Researcher: The site on Rpo5, a DNA-directed RNA polymerase subunit from Candidatus Parvarchaeota, mixes aromatic rings with basic side chains and a polar loop. How can a nanobody cover the greasy parts while satisfying the charges and hydroxyls beside them?

The target sequence is: MDIDIFANRLSPKYKILDSNEADSILLRFKCSRSNLPKIRMADPAVIALKANEGDILEITRASKTAGEAVYYRVVIR

The starting nanobody is: QVQLVESGGGSVQAGGSLRLSCAASGVTSDDYNLGWFRQAPGKQREFVAAIESQFGRTYYADSVKGRFTITRDNAKNTMYLQMDSLKPEDTAVYYCNAEIFNYGGEDEDYWGQGTQVTVSS

The predicted pose of the binder on its target:
């Protein structure tokens, strides 16, 4: 039985933002892709999501302070 | 190793103000929340306020909204809790918290030693 990293309730939830969503968060936070923390193409989550270089990932975790902690990373080679 | 050092606690009369500080060191993750919890005698520890590392979004318990303000000085890696319009119900030990979100590993929690806030009628 294989463990699916996305099915594990302790794992973060990853989402690839579409063009509109990506533009919205960059505008809202007045930043560029280069200002975001990075995640590499070789990362297992990036591979599993089939994300491409330049994609912005929305990463959601359970948080006792925020309810849900939402962080963004940009995929780099 | 993460260390959190609180300061700024004390005694004030109702309606007064205090400012708490929490100096954080040893945080190596880019993704973390810094926050404040409090515990009154005989009660469970409860959430007060938090601020995100990435965009500085803030979160407040309903009981403190409009009265408390959390901020962060990135240059000093220090967060502050400005507490205005204090009430006797705010009396508690206040704890600084760091909630660290790790890639590929378990999330971590770190706590300061606590600072006493006492609000008298």
């Amino acid at each position: 039985m294989d463990i699916d990293i996305f099915a594990n309730r302790l794992s973060p939830k990853y989402k690839i933002l579409d063009s509109n969503e990506a533009d919205s968060i960059l505008l809202r936070f007045k930043c560029s892709r280069s200002n975001l923390p990075k995640i590499r193409m070789a990362d297992p989550a990036v591979i599993a999501l089939k994300a491409n270089e330049g994609d912005i990932l929305e990463i959601t975790r359970a948080s006792k302070t925020a309810g849900e902690a939402v962080y963004y990373r940009v995929v780099i080679r | 190793q993460v260390q959190l050092v609180e300061s700024g606690g004390g005694s004030v009369q109702a309606g007064g103000s205090l400012r708490l500080s929490c100096a954080a060191s040893g945080v190596t993750s880019d993704d973390y929340n810094l926050g404040w919890f409090r515990q009154a005698p005989g009660k469970q520890r409860e959430f007060v306020a938090a601020i995100e590392s990435q965009f500085g979004r803030t979160y407040y318990a309903d009981s403190v909204k409009g009265r408390f303000t959390i901020t962060r000085d990135n240059a000093k890696n220090t967060m502050y809790l400005q507490m205005d319009s204090l009430k006797p119900e705010d009396t508690a030990v206040y704890y600084c918290n760091a909630e660290i979100f790790n890639y590929g590993g378990e999330d971590e929690d770190y706590w300061g030693q606590g600072t006493q806030v006492t609000v008298s009628s």

Modeller: All structures and binding effects here are computed, and none is measured. Numbering runs sequentially along each chain, with no antibody scheme. Each round is compared with the parent sequence, the best design up to that point.

Researcher: The first round is S53G in the binder's CDR2, where the serine only grazes target Y71. What happens?

Modeller: The variant is predicted to bind worse and has no reliable placement on the target. So faint a contact hardly explains that, though glycine may loosen the loop. The parent sequence stays.

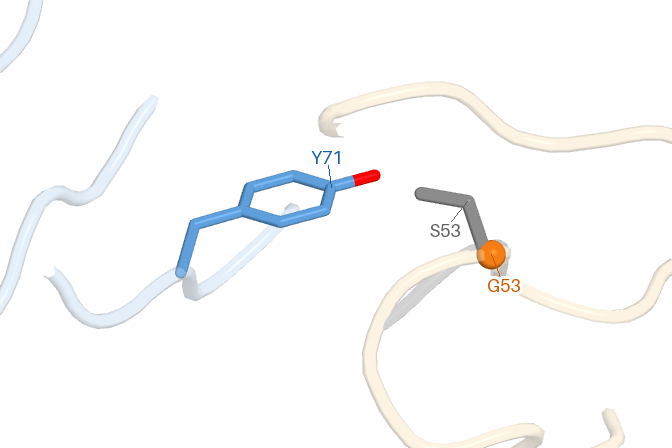
Binder S53G is shown by target Y71, with the old side chain gray, the new one orange and target residues blue. Dashes in these pictures mark polar contacts in a single prediction; the text follows the consensus of the predictions, so the two can differ.

Researcher: Next come Y32F and Y59V together. The backbone of binder Y32 hydrogen-bonds to target Y71, and binder Y59 rests against target A66.

Modeller: This pair is predicted to bind worse, with an uncertain pose, and is dropped. Phenylalanine keeps the same backbone, so the lost hydroxyl or the smaller residue at 59 may matter, but their effects can't be separated.

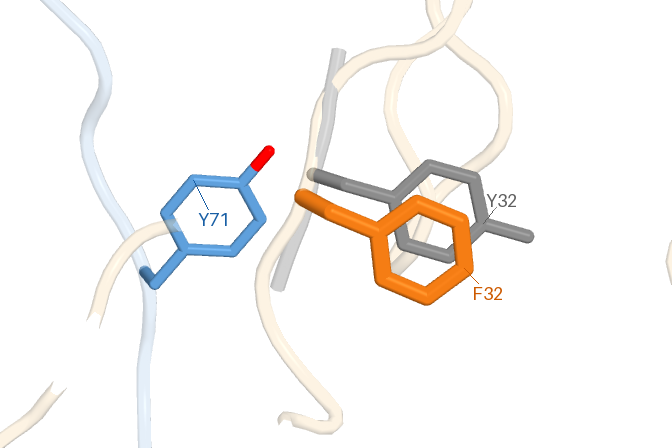
Binder Y32F is shown with target Y71.

Researcher: What about E99D in CDR3? The glutamate hydrogen-bonds to target S63, T65 and the K64 backbone, lies against S63, and forms a salt bridge with K64.

Modeller: It is predicted to bind worse, and no dependable complex emerges. Aspartate keeps the charge but is one carbon shorter, so it probably can't reach the same partners. E99 remains.

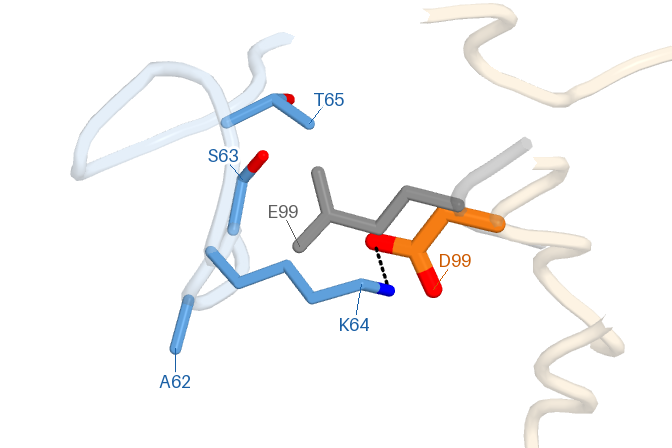
Binder E99D is shown with target S63, K64 and T65.

Researcher: Binder F55, in CDR2, nestles among target F29, C31, L36 and Y72. How does F55Y fare?

Modeller: The tyrosine version is predicted to bind worse, its position unresolved. A hydroxyl in this largely nonpolar patch might shed water without gaining a partner. Phenylalanine is kept.

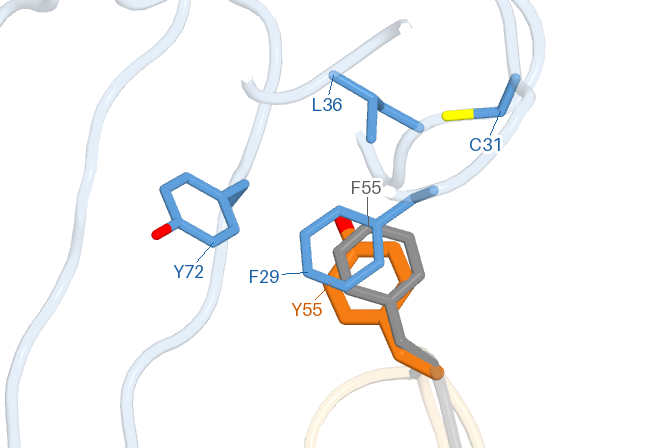
Binder F55Y is shown with target F29, C31, L36 and Y72.

Researcher: Then Y103E in CDR3. The tyrosine lies against target I59 and R73 and hydrogen-bonds to that arginine.

Modeller: With glutamate, the nanobody is predicted to bind worse and lacks a convincing pose. An acid could pair with arginine, but presumably that doesn't repay the loss of a ring covering I59. The parent sequence stands.

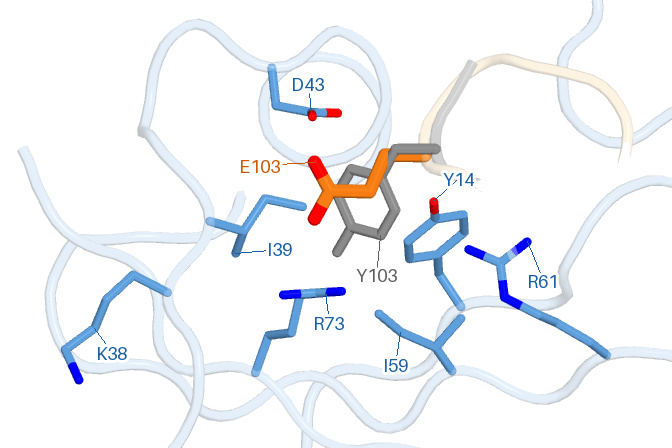
Binder Y103E is shown with target residues including D43, I59, R61 and R73.

Researcher: Now D31N with Y59H. Binder D31, in CDR1, touches target Y71 and makes a salt bridge with R73, while binder Y59 contacts target A66.

Modeller: Together they are predicted to bind worse, and neither is kept. The binding geometry is uncertain. Asparagine can't form the salt bridge and histidine offers A66 a smaller, more polar ring, so either could contribute.

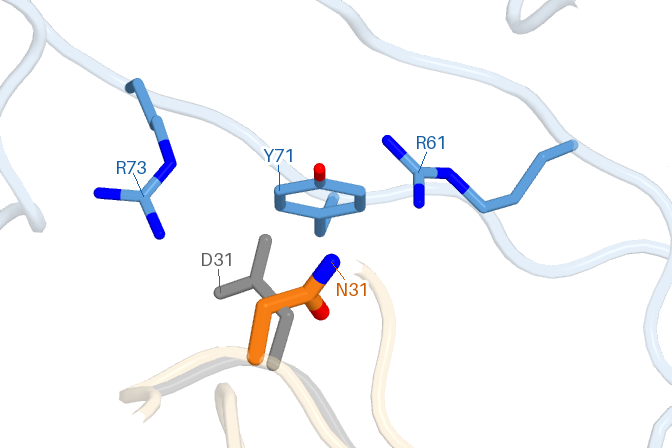
Binder D31N is shown with target R61, Y71 and R73.

Researcher: What does D31W do, replacing that same aspartate next to target Y71 and R73?

Modeller: It is predicted to bind far better and becomes the parent sequence. The tryptophan spreads over target P12, I59, T60, R61, A69 and Y71. Burying that broad surface likely outweighs this position's salt bridge. Binder D30 also moves against target Y71, hydrogen-bonding through backbone and side chain, while binder Y32 and N33 lose their bonds to Y71 and binder F55 leaves target L36.

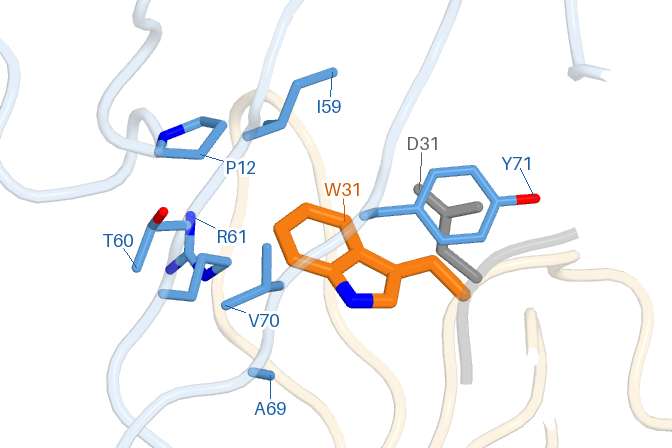
Binder D31W is shown with target P12, I59, T60, R61, A69 and Y71.

Researcher: The next round is E99R. Here the binder's glutamate touches target S63 and hydrogen-bonds to S63, T65 and the K64 backbone.

Modeller: The arginine variant is predicted to bind far worse, with no trustworthy placement, so E99 stays. Arginine replaces hydrogen-bond acceptors with donors and brings positive charge near target K64. Taken with the aspartate result, this suggests that both length and chemistry matter.

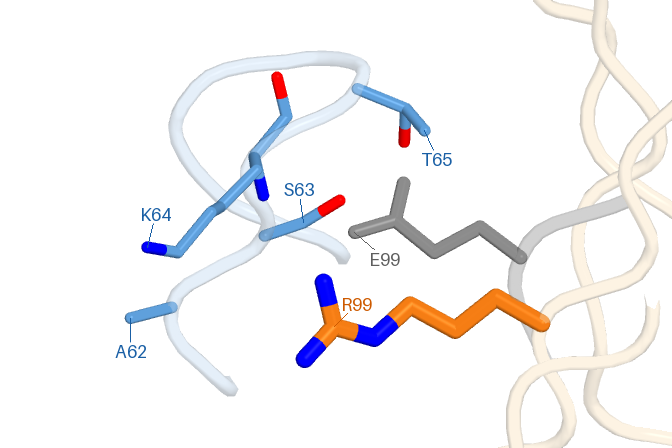
Binder E99R is shown with target S63, K64 and T65.

Researcher: And N33H in CDR1? The asparagine hydrogen-bonds to target S63 and T65.

Modeller: This one is predicted to bind better and joins W31 in the parent sequence. Histidine keeps those bonds and adds contact with target A69, so a compact polar ring seems to fill the space more fully. Elsewhere, the backbone of binder G105 bonds to target R61, and binder R57 eases away from the like charge of target R28, although binder D30 loses a salt bridge with target R73.

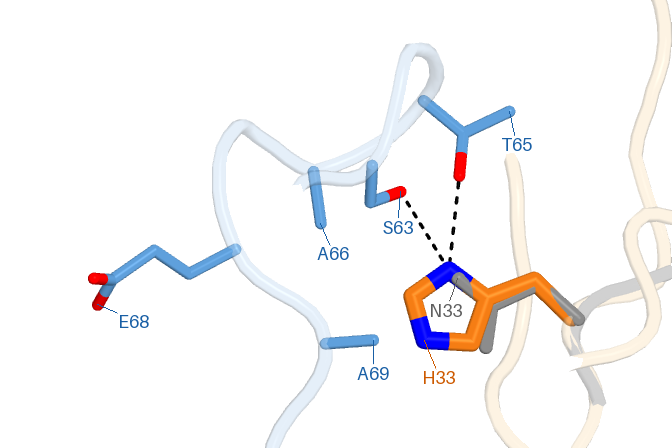
Binder N33H is shown with target S63, T65 and A69.

Researcher: Take Q54K with D107T. Binder Q54 lies against target Y71 and Y72 and bonds to the Y72 backbone. Binder D107 touches target R61 and forms a salt bridge with it.

Modeller: The combination is predicted to bind better, and both substitutions are carried forward. K54 hydrogen-bonds to the backbone of target N35 and rests along P37 and Y71, while T107 hydrogen-bonds to target R61. Binder D30 regains its salt bridge with target R73, and binder F55 meets target L36 and Y71. Binder H33 gives up its bond to target S63, as does binder R57 with the target V70 backbone. A closer fit around CDR2 may help, but neither substitution can be credited alone.

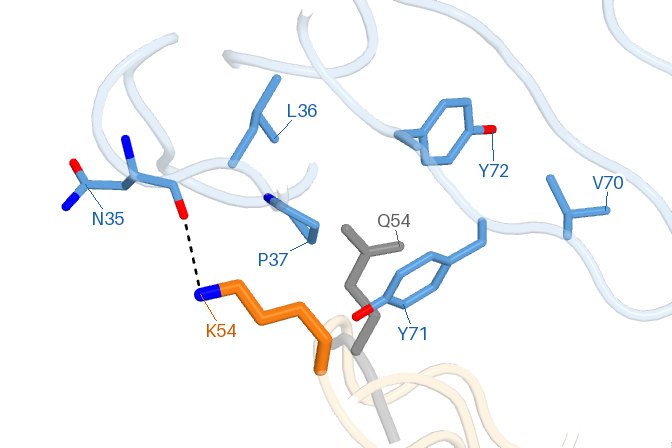
Binder Q54K is shown with target N35, P37, Y71 and Y72.

Researcher: Binder D30 now sits against target Y71, hydrogen-bonds to it through backbone and side chain, and pairs with target R73. What follows from D30M?

Modeller: Methionine there is predicted to bind far worse, leaving the pose undefined. It has neither the charge for R73 nor a good acceptor for Y71, which likely explains the drop. D30 is retained.

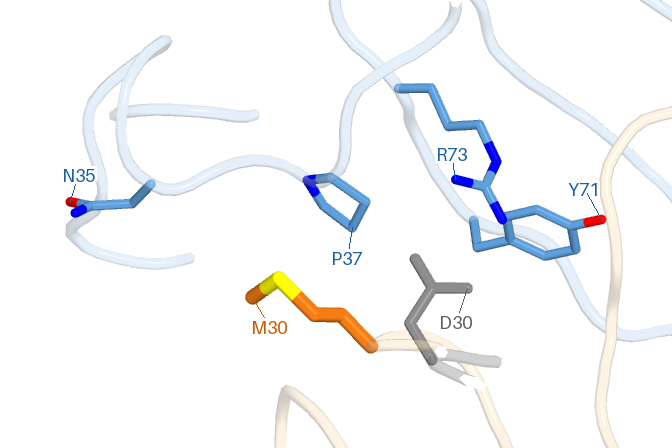
Binder D30M is shown with target P37, Y71 and R73.

Researcher: Suppose D30N is combined with Y59M, changing the binder's contacts with target Y71 and R73 and its ring against target A66.

Modeller: That design is predicted to bind far worse and can't be placed with confidence. Asparagine resembles aspartate in shape, so the missing charge is a plausible cause, but the methionine may share the blame. Neither is adopted.

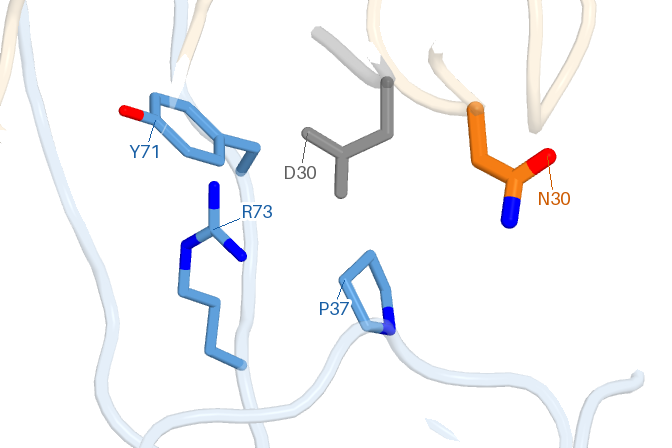
Binder D30N, from the pairing with Y59M, is shown with target P37, Y71 and R73.

Researcher: And D30N with Y103R? Binder D30 holds target Y71 and R73, and in this parent sequence binder Y103 hydrogen-bonds to target D43.

Modeller: These two are predicted to bind far worse, without a settled pose, so the parent sequence is unchanged. They remove a negative charge and add a positive one facing a basic surface, which may be the trouble. Their separate shares are unknown.

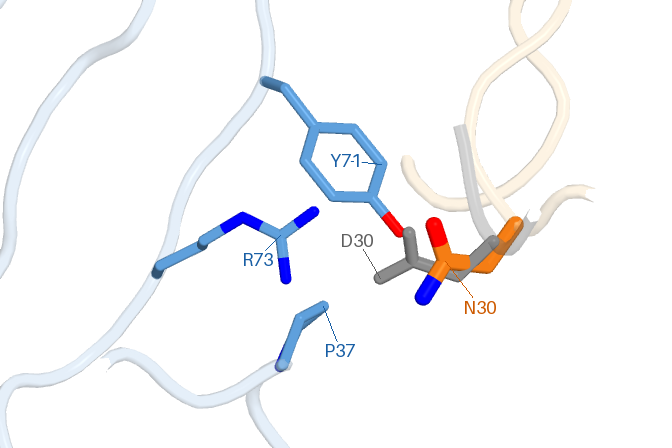
Binder D30N, from the pairing with Y103R, is shown with target P37, Y71 and R73.

Researcher: What about D30S with Y103R, again replacing the binder's partners for target Y71, R73 and D43?

Modeller: It is predicted to bind far worse and is set aside. S30 keeps the hydrogen bonds to target Y71 but loses the snug contact with it and the salt bridge. R103 ends up near the like charge of target R73, with no bond to D43. A new bond from the binder E106 backbone to target R61 doesn't compensate. Charge mismatch around R73 is a reasonable inference, and either substitution could contribute.

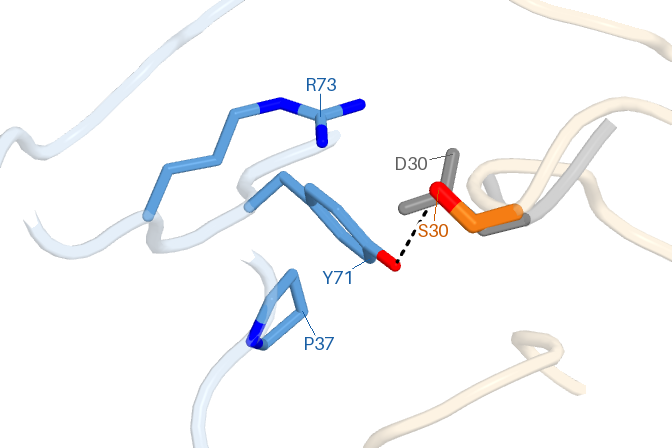
Binder D30S is shown with target P37, Y71 and R73.

Researcher: Binder F101, in CDR3, covers target R61, S63 and A69. How does F101L compare?

Modeller: With leucine, the design is predicted to bind far worse, and its placement is unreliable. Leucine is still hydrophobic, so the breadth and flatness of the ring probably matter. F101 stays.

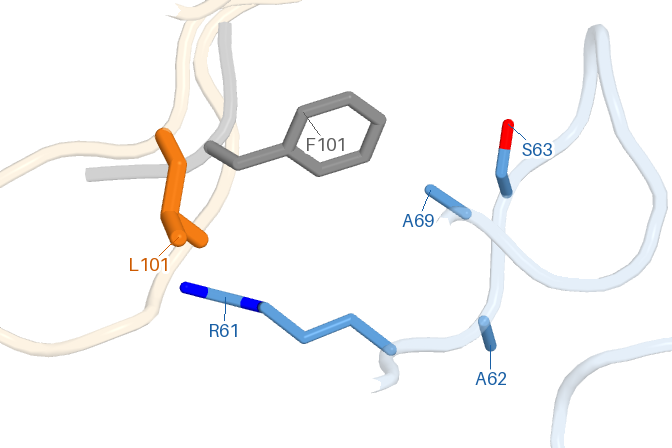
Binder F101L, laid onto the earlier design's pose, is shown with target R61, S63 and A69.

Researcher: Then F101N with D109F, changing that ring over target R61, S63 and A69, plus the acid that pairs with target K64.

Modeller: The double substitution is predicted to bind far worse, gives no credible complex, and is discarded. Losing the ring fits the leucine result, but the salt bridge goes too, so the cost of D109F itself is unclear.

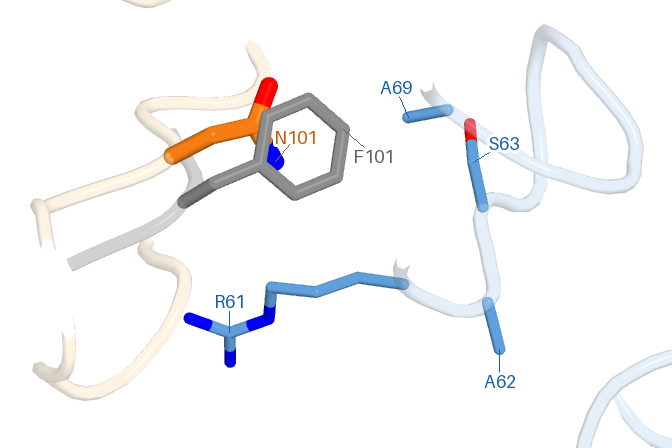
Binder F101N, laid onto the earlier design's pose, is shown with target R61, S63 and A69.

Researcher: Binder H33 hydrogen-bonds to target T65 and touches A69. What does H33W do?

Modeller: It is predicted to bind far worse, with no firm pose. This space accepts asparagine and favors histidine, so tryptophan is probably too bulky or can't aim a bond at T65. Histidine remains.

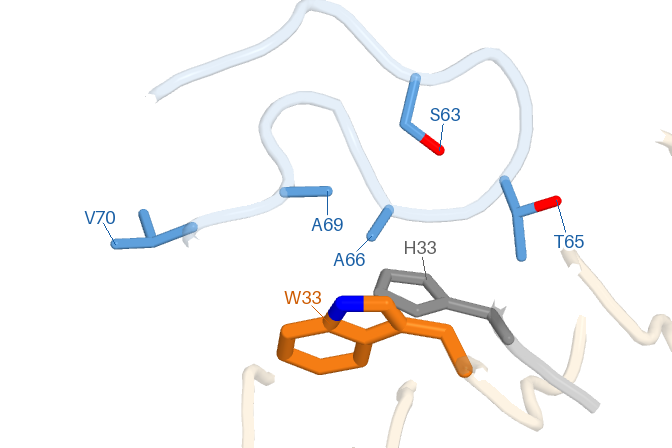
Binder H33W is shown with target S63, T65, A66 and A69.

Researcher: Consider R57S in CDR2. The arginine is again near the like charge of target R28, lies along F29 and V70, and hydrogen-bonds to Y72.

Modeller: The serine variant is predicted to bind far worse, so R57 is kept. Serine makes no lasting contact with the target. The long side chain's packing and hydrogen bond apparently outweigh any repulsion from R28.

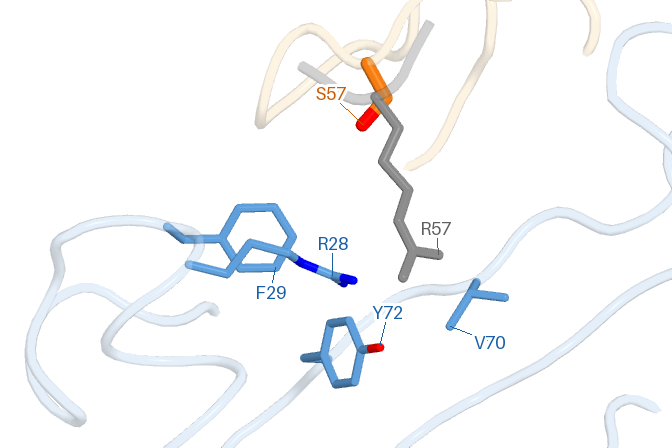
Binder R57S is shown with target R28, F29, V70 and Y72.

Researcher: Which design comes out best overall?

Modeller: The one carrying D31W, N33H, Q54K and D107T. It is predicted to bind far better than the starting nanobody, and its interface is modelled with confidence.

Its sequence is: QVQLVESGGGSVQAGGSLRLSCAASGVTSDWYHLGWFRQAPGKQREFVAAIESKFGRTYYADSVKGRFTITRDNAKNTMYLQMDSLKPEDTAVYYCNAEIFNYGGETEDYWGQGTQVTVSS

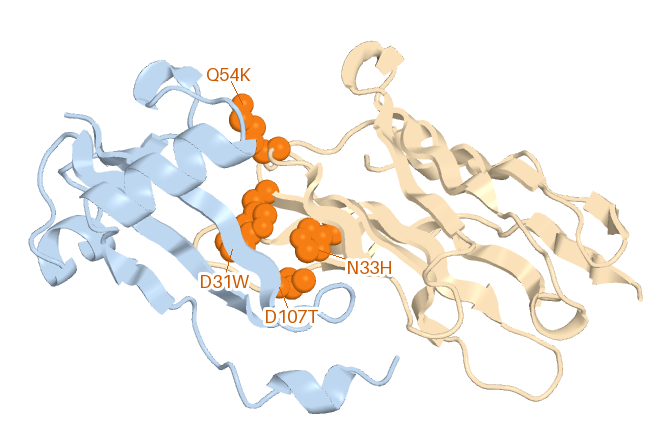
The final complex is shown with the target pale blue, the binder pale orange and the side chains that differ from the start as orange spheres.

Researcher: So what does this target want from a binder?

Modeller: The predictions favor broad rings on its nonpolar surfaces: binder W31 over target I59, R61, A69 and Y71, binder F101 over target R61, S63 and A69, and binder F55 among target F29, L36 and Y72.

Around them, they favor polar groups of the right size. These are binder D30 for target Y71 and R73, binder E99 for the target loop from S63 to T65, and a compact histidine at binder 33 for target T65 and A69. Binder R57 supplies reach to target F29 and Y72. Binder K54 and T107 are supported only as a pair, and binder Y59 and D109 only by rounds with another substitution present.

On the binder, the predictions argue against removing the acid at 30, shortening or reversing it at 99, losing the rings at 101 and 103, adding a hydroxyl at 55, or putting tryptophan at 33, glycine at 53 or serine at 57. Charge alone is a poor guide here, so weigh it against the surface each side chain covers.